Mutations in an antibody Fv designed against PhnN

The target was ribose 1,5-bisphosphate phosphokinase PhnN from Alphaproteobacteria: MQADNKPGGCFVAVVGPSGAGKDTIMDAARVALANDTRFHFVRRIITRPQMPGTEDHDSLDEAAFAKAAGEGAFALHWQAHGLSYGLPKSLDNEIADGTVVIANVSRRVLGDIRRLYAERSVVIISARPEVLAERLASRGRESREEIALRLAREVSFDDGADDVVIIDNSGEVAASTEAFLKHLQEMSVKTIA

The starting design was an antibody Fv with heavy and light variable domains: VH: QVQLVQSGAEVKKPGASVKVSCKASGYTFTDYNINWMRQAPGQGLEWMGWIRPDDGETTYADKFQGRVTFTLDTSISTAYMELSRLRSDDTAVYYCARDSFLGPTAFLEYWGQGTLVTVSS VL: DVVMTQSPLSLPVTLGQPASISCRSSQSRLEGGKVPIVHWYLQKPGQSPQLLIYLNKMRNSGVPDRFSGSGSGTDFTLKISRVEAEDVGVYYCMQSFEGLFTFGQGTKLEIK

Predicted structure:
């Protein structure tokens, strides 16, 4: 039998283009694992513009966010679309205690993640371009043709690194969620064994 | 495409046994559990248990413990449910269903067509 | 043993009107903070059950967006925003908990 080893966790970074269904798959997986303490889906802390009638316990104004960042409150933080995003520093303790931590992140921080977390996985949730265009067009903001042109110019999320796993969400969400859950289970076995 | 095809209807006398088959296709048989349910005429669905094809592990609902046995033949991707010491209140349609993946949160994604078992004197 | 209690057991609905079916788990959350996870099935007349909603709120493929699932604690709800003739059948909730599955009694939806 294996000698008693100190357990180590890992960081699962989830990235993917708009329209791929990343939040849907992550939310389904979070529910499926709700009673499994080996996994933690980390909530992002986000800056919010001043907006009447809206409050979120996971938001800070820009000044509070900058202060928290300066005080080392975040394991990671980044900016996108005029907002700041942070992951709580406490996730490092969870990884040290053997937890598989799952977070929705910007591809801009993948370099930092690879430098900081030796035990990690990069999960790209994607779909074929025509599927992405159709899903984005159903939101009513752009034509399918306008979306297709924008998607054709986007740089691929898959950079060929050996820590990348691609989940194709062009078809059934249930199948993509199952593939994601299988991957997470594999990561939990690696951290324990 | 995922498909579960069950054996045909059976008529049995009280005290006998019945064995219902469930042939799976369209996926890797050993990757998912097979669940068994029944539905008496005019009644609701009742879960009987599951079998894990990976290692043959079974879980039986308490009501059926001691009377039901789940088995597999992985060479033909087929699951079996055998119910013994049949009573008239075992008259029901029996369903197999494949779950979503191995684990305690599974849902029953694909269902067989059902097998009517009639127990009468 | 877990019991799943559905309400109502019979649901006559006028075509085009909303419908709501509730399901309550007897499972206590107090022990270890674990929560029930619920799935919904529709059995149309003369057919096998088919998956409608999984993991509390996820619509299965091909399920119209007029169907929605929700729940918190031990209380779960299936809603149909506008009932169509094809929605006739018996609706079942099923709890998944610690490798055991429990169905509710079923709710028969009919067009009145």
């Amino acid at each position: 039998m294996q000698a008693d080893n100190k357990p180590g966790g890992c960081f699962v970074a989830v990235v993917g283009p708009s329209g791929a269904g990343k939040d849907t798959i992550m939310d389904a997986a979070r529910v499926a694992l709700a009673n499994d303490t080996r996994f933690h889906f980390v909530r992002r802390i986000i800056t919010r513009p001043q907006m009447p009638g809206t409050e979120d316990h996971d938001s800070l104004d820009e000044a509070a966010f900058a202060k928290a960042a300066g005080e080392g409150a975040f394991a990671l933080h980044w900016q996108a679309h005029g907002l700041s995003y942070g992951l709580p520093k406490s996730l490092d303790n969870e990884i040290a205690d053997g937890t598989v931590v799952i977070a929705n992140v910007s591809r801009r921080v993948l370099g930092d993640i690879r430098r900081l977390y030796a035990e990690r996985s990069v999960v790209i949730i994607s779909a074929r371009p025509e599927v992405l265009a159709e899903r984005l067009a159903s939101r009513g903001r752009e034509s399918r043709e306008e979306i297709a042109l924008r998607l054709a110019r986007e740089v691929s999320f898959d950079d060929g690194a050996d820590d990348v796993v691609i989940i194709d969400n062009s078809g059934e969400v249930a199948a993509s969620t199952e593939a994601f859950l299988k991957h997470l289970q594999e990561m939990s076995v690696k951290t324990i064994a | 495409q995922v498909q579960l095809v069950q054996s045909g209807a059976e008529v049995k006398k009280p005290g006998a046994s019945v064995k219902v088959s469930c042939k799976a296709s369209g996926y890797t048989f050993t990757d998912y559990n097979i669940n068994w349910m029944r539905q008496a005429p005019g009644q609701g669905l009742e879960w009987m248990g599951w079998i894990r094809p990976d290692d043959g592990e079974t879980t039986y609902a308490d009501k059926f413990q001691g009377r039901v046995t789940f088995t597999l033949d992985t060479s033909i991707s087929t699951a079996y449910m055998e119910l013994s010491r049949l009573r008239s209140d075992d008259t029901a349609v029996y369903y197999c269903a494949r779950d979503s993946f191995l684990g305690p949160t599974a849902f029953l994604e694909y269902w067989g067509q059902g097998t009517l078992v009639t127990v009468s004197s | 043993d877990v019991v799943m209690t559905q309400s109502p057991l019979s649901l006559p609905v006028t075509l085009g009107q909303p419908a709501s079916i509730s399901c309550r788990s007897s499972q206590s959350r107090l022990e270890g903070g674990k929560v029930p996870i619920v799935h919904w099935y529709l059995q149309k007349p003369g057919q096998s059950p088919q998956l409608l909603i999984y993991l509390n709120k996820m619509r299965n493929s091909g399920v119209p967006d007029r169907f929605s699932g929700s729940g918190s604690g031990t209380d779960f709800t299936l809603k149909i925003s506008r009932v169509e003739a094809e929605d006739v059948g018996v609706y079942y909730c099923m709890q998944s908990f610690e490798g055991l599955f429990t169905f509710g009694q079923g709710t028969k939806l009919e067009i009145k």

The site comprised two mostly helical stretches of the target. One ran from Thr24 to Asn35 and offered a nonpolar patch of Ala28, Val31 and Ala32 beside the charged Asp27 and Arg30. The other ran from Glu172 to Leu181 and included Ala174, Thr177 and Glu178. Binder residues are labelled heavy or light, and numbering is sequential along each chain rather than by an antibody scheme. All structures were modelled, and every effect on binding was judged computationally from those structures, not measured. Each trial started from the best design so far, called the parent.

In the presence of heavy Ser100Met, the first mutation tried, predicted binding was greatly diminished. The serine, in CDR-H3, had only grazed target Glu178. With methionine the antibody could not be placed reliably, so no new contacts were available to explain the loss.

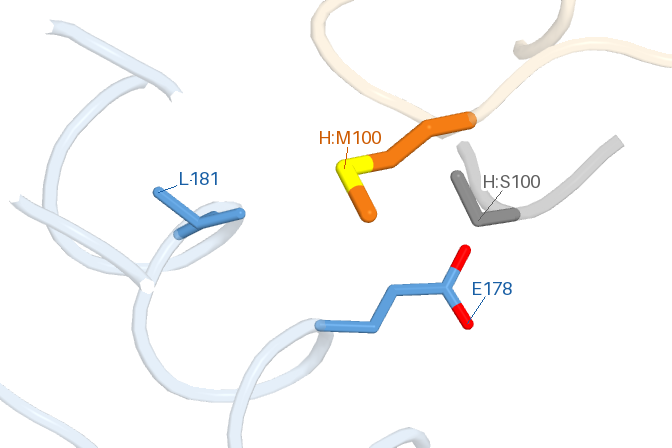
Heavy Ser100Met is shown near target Glu178 and Leu181, with the old side chain gray, the new one orange and target residues blue. The close-ups each come from a single predicted structure, whose polar contacts are dashed; some don't hold up in repeat predictions, and the text doesn't count them.

Taken alone, light Ile37Val was predicted to bind far less tightly than the parent. This CDR-L1 isoleucine had rested against target Val31, and the variant had no dependable pose. Valine is one carbon shorter and may have fallen short of the nonpolar patch.

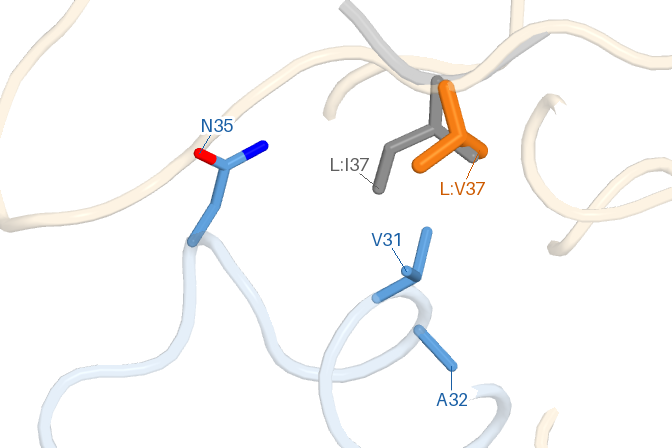
Light Ile37Val is laid onto the parent's pose beside target Val31, Ala32 and Asn35.

Heavy Tyr32Trp yielded a binder expected to grip the target much less firmly than the parent. The CDR-H1 tyrosine had formed a hydrogen bond with target Glu178. Tryptophan is bulkier and lacks the hydroxyl, which may be why no convincing complex emerged.

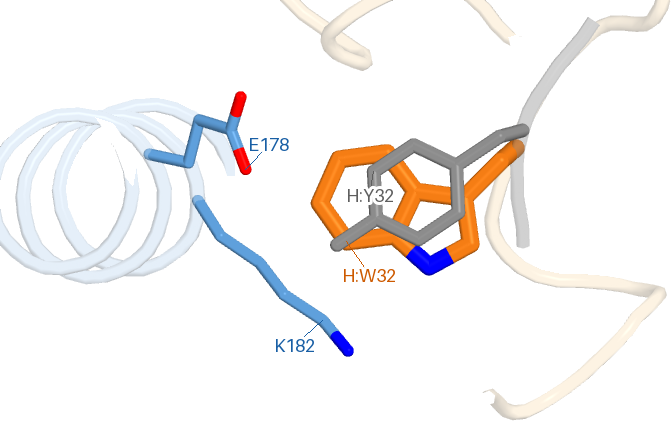
Heavy Tyr32Trp is shown with target Glu178 and Lys182.

In our computational screen, heavy Tyr32Lys was predicted to strengthen binding. The hydrogen bond to target Glu178 became a salt bridge, although light Ser61 stopped packing against target Glu172. A flexible, positive side chain apparently suited the carboxylate better than either aromatic ring. This variant became the parent.

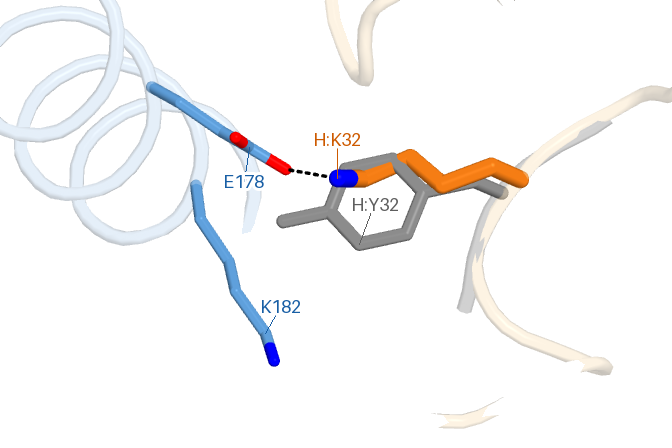
Heavy Tyr32Lys is shown with target Glu178 and Lys182.

What light Leu55Gly and light Ser61Thr did together was sharply reduce predicted binding. In CDR-L2, the leucine had covered target Ala28, Val31 and Ala32, while the serine had hydrogen bonded to target Glu172. The variant's placement was uncertain. Stripping a side chain off the nonpolar patch seemed the likelier cause, but neither mutation was tested alone.

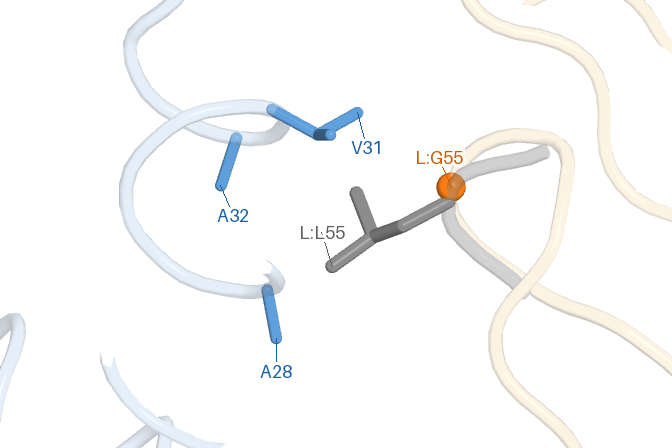
Light Leu55Gly is laid onto the parent's pose beside target Ala28, Val31 and Ala32.

With heavy Ser100Met and heavy Glu109Asp both present in CDR-H3, modelled binding was enhanced. The serine had made no lasting contact, whereas methionine lay against target Ala174 and Glu178. The glutamate had brushed target Ala174, and the shorter aspartate had no steady partner. Heavy Tyr110 gained a hydrogen bond to target Glu172 as light Ser61 lost its own, and light Ile37 gained packing on target Ala32 as heavy Thr105 let go of it.

Since the same methionine had fared badly in the starting design, its effect seemed to depend on its surroundings, perhaps heavy Asp109, heavy Lys32 or both. The two mutations were carried forward together.

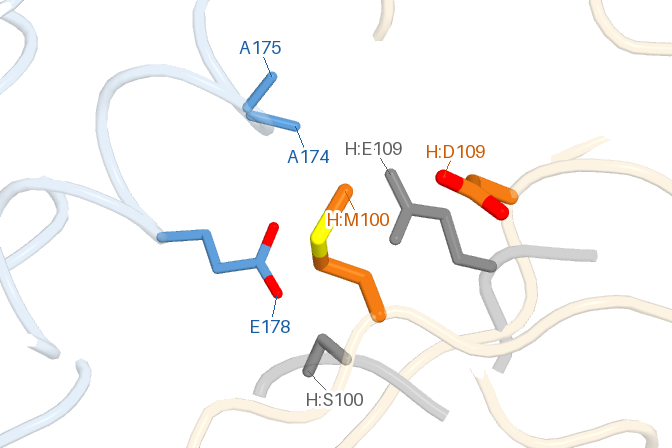
Heavy Ser100Met and Glu109Asp are shown with target Ala174, Ala175 and Glu178.

On its own, heavy Leu102Arg was expected to bind less tightly than the new parent. The CDR-H3 leucine had packed against target Glu178 and Leu181, but arginine found no stable contact despite the nearby acid. Heavy Met100 and Phe101 gained packing, and heavy Tyr110 lost its hydrogen bond. Nonpolar fit appeared to matter more here than complementary charge.

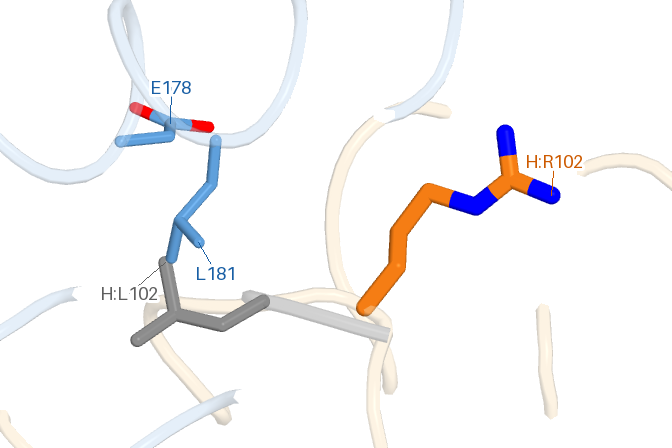
Heavy Leu102Arg is shown with target Glu178 and Leu181.

Light Lys57Tyr gave a binder with a weaker predicted grip than the parent. The CDR-L2 lysine had formed a salt bridge with target Asp27 while sitting near the positive target Arg30. Tyrosine leaned on target Val31 instead. The salt bridge was probably worth more than the new packing and any relief from repulsion.

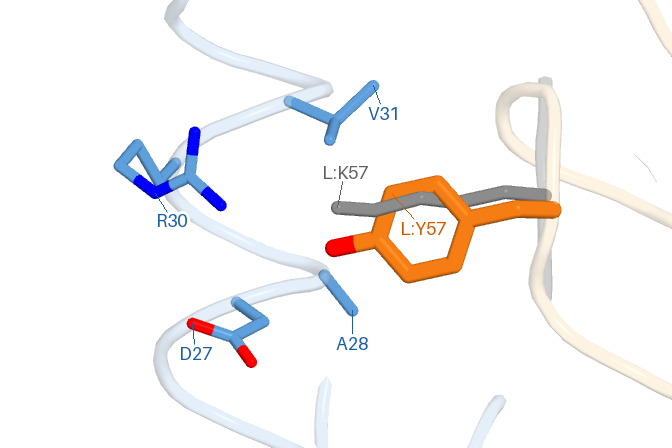
Light Lys57Tyr is shown with target Asp27, Ala28, Arg30 and Val31.

In the next trial, light Tyr54Leu was predicted to weaken binding. This framework tyrosine had both packed against target Ala174 and hydrogen bonded to its backbone, and leucine kept only the packing. Heavy Tyr110 and light Met58 picked up contacts with target Glu172 and Thr24, respectively, while heavy Lys32 came near the like-charged target Lys182. The missing hydroxyl was the simplest explanation.

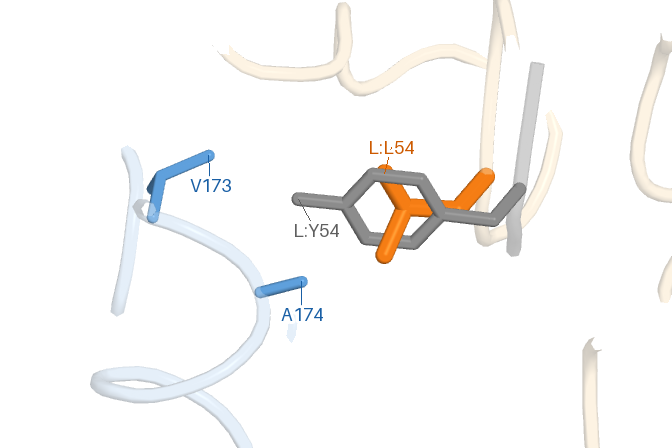
Light Tyr54Leu is shown with target Val173 and Ala174.

What heavy Phe107Leu did was greatly reduce computed binding. The CDR-H3 phenylalanine had only skimmed target Ala174, yet the variant lacked a reliable pose. Target contacts did not explain this, though the ring may have supported the loop's shape.

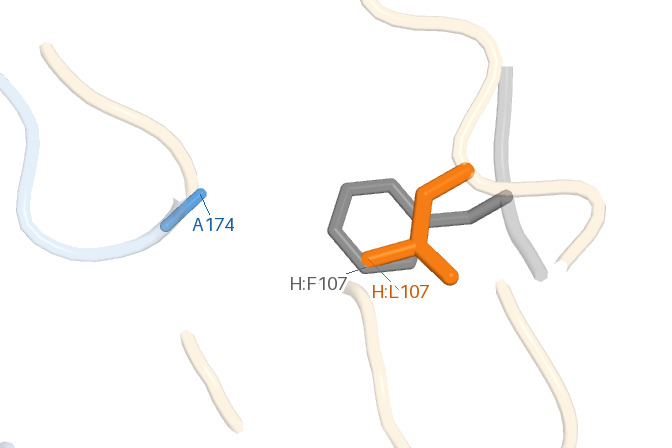
Heavy Phe107Leu is laid onto the parent's pose beside target Ala174.

In the presence of light Lys34Thr and light Tyr54Leu, predicted binding was much diminished. In CDR-L1, threonine retained the lysine's packing against target Asn35. The leucine made no hydrogen bond and scarcely reached target Ala174, while light Met58 gained contact with target Val173. Light Tyr54Leu alone had cost less, suggesting that the threonine added to the loss in this pairing.

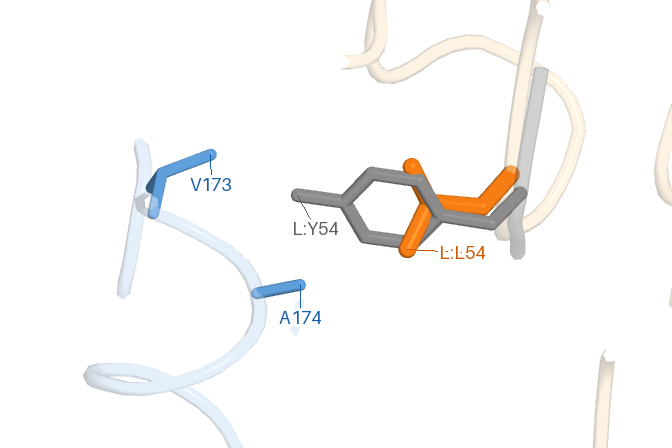
Light Tyr54Leu is shown with target Val173 and Ala174.

Taken together, heavy Met100Phe and light Ser61Tyr gave a variant expected to bind about as tightly as the parent. Phenylalanine covered target Ala174 and Glu178 as methionine had. Tyrosine packed against target Glu172, which the serine had only grazed, and heavy Leu102 reached target Thr177. The added contact brought no evident benefit, so the parent was kept.

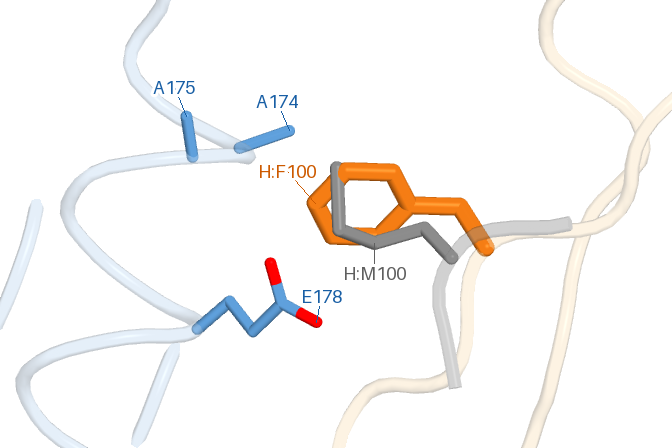
Heavy Met100Phe is shown with target Ala174, Ala175 and Glu178.

Heavy Leu102Trp produced a binder predicted to hold the target far less firmly than the parent. Leucine's packing against target Glu178 and Leu181 gave way to glancing contacts with target Glu178, Lys182 and Gln185. As with arginine, heavy Met100 and Phe101 gained packing and heavy Tyr110 lost its hydrogen bond. Both replacements may have been too large to sit where leucine did.

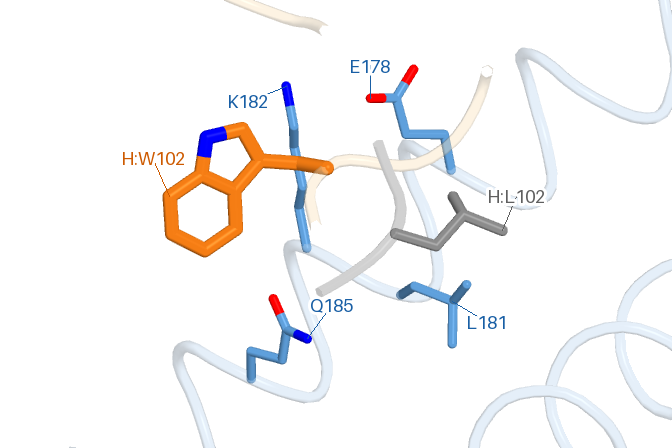
Heavy Leu102Trp is shown with target Glu178, Leu181, Lys182 and Gln185.

In our screen, heavy Tyr110His with light Leu55Val was predicted to weaken binding severely. The CDR-H3 histidine did not keep the tyrosine's hydrogen bond to target Glu172. Valine held target Val31 but gave up Ala28 and Ala32 on the same helix, while heavy Leu102 gained contact with target Thr177. Either loss could have mattered, and the trial did not separate them.

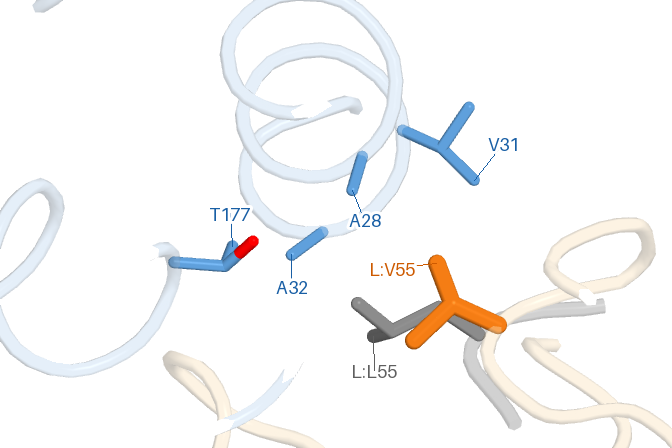
Light Leu55Val is shown with target Ala28, Val31, Ala32 and Thr177.

The effect of light Ile37Phe was a steep drop in modelled binding. The isoleucine had sat against target Ala32 in this parent, and the variant could not be positioned with confidence. Together with the earlier valine result, this suggested a space closely matched to isoleucine.

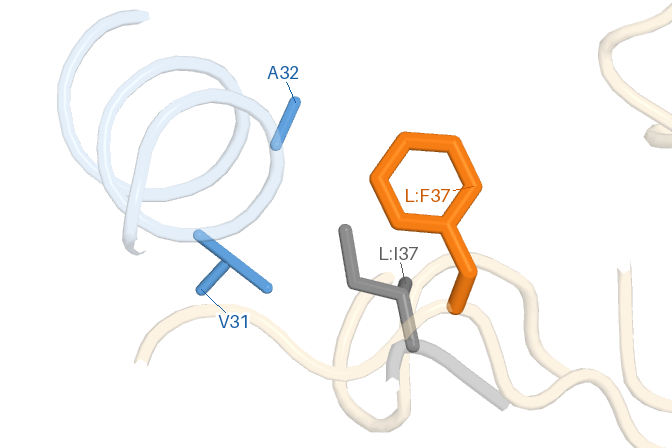
Light Ile37Phe is laid onto the parent's pose beside target Val31 and Ala32.

With heavy Phe101Leu in place, predicted binding was enhanced. Both side chains at this CDR-H3 position made only faint contact with target Glu178. Heavy Leu102 gained packing against target Thr177, and heavy Tyr110 lost its hydrogen bond to target Glu172. The contacts did not clearly explain the gain, although a smaller residue may have let the loop settle. The mutation was kept.

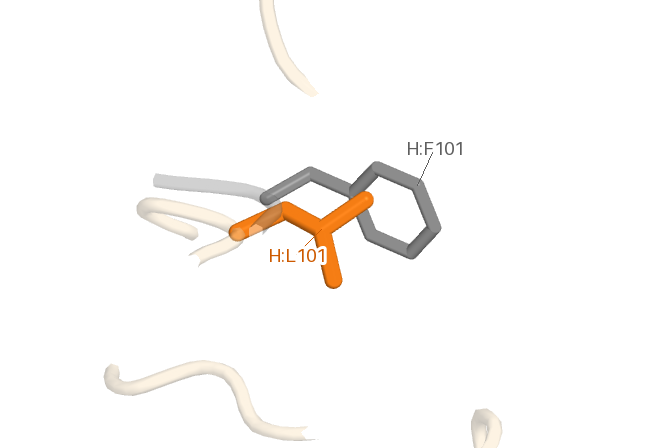
Heavy Phe101Leu is shown with no target residue close enough to be drawn.

The best design carried heavy Tyr32Lys, Ser100Met, Phe101Leu and Glu109Asp with an unchanged light chain. It had a confidently modelled interface and was predicted to bind far better than the starting design.

Its sequence was: VH: QVQLVQSGAEVKKPGASVKVSCKASGYTFTDKNINWMRQAPGQGLEWMGWIRPDDGETTYADKFQGRVTFTLDTSISTAYMELSRLRSDDTAVYYCARDMLLGPTAFLDYWGQGTLVTVSS VL: DVVMTQSPLSLPVTLGQPASISCRSSQSRLEGGKVPIVHWYLQKPGQSPQLLIYLNKMRNSGVPDRFSGSGSGTDFTLKISRVEAEDVGVYYCMQSFEGLFTFGQGTKLEIK

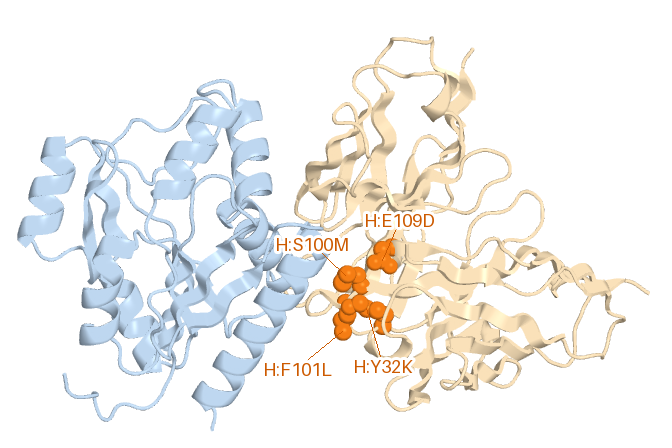
The final complex is shown with the target pale blue, the binder pale orange and the side chains that differ from the start as orange spheres.

Around target Glu178, the predictions favored a positive partner at heavy Lys32 with nonpolar packing from heavy Met100 and Leu102, the latter also covering target Thr177 and Leu181. Methionine at heavy 100 was favored only alongside heavy Lys32 and Asp109, and phenylalanine was tolerated there in a paired trial. Leucine was preferred to phenylalanine at heavy 101, and the reverse held at heavy 107.

On the light chain, the predictions favored medium aliphatic side chains, Ile37 and Leu55, over the target's Ala28, Val31 and Ala32 patch. They also favored light Lys57 for its salt bridge to target Asp27 and light Tyr54 for its hydrogen bond to the backbone of target Ala174. Light Met58 against target Ala28, and light Lys34 and Val35 against target Asn35, completed the interface. The changes to avoid, on these predictions, were resizing light Ile37, enlarging heavy Leu102, trading the polar contacts of light Tyr54 or Lys57 for packing alone, placing tryptophan at heavy 32 and, probably, shortening light Leu55.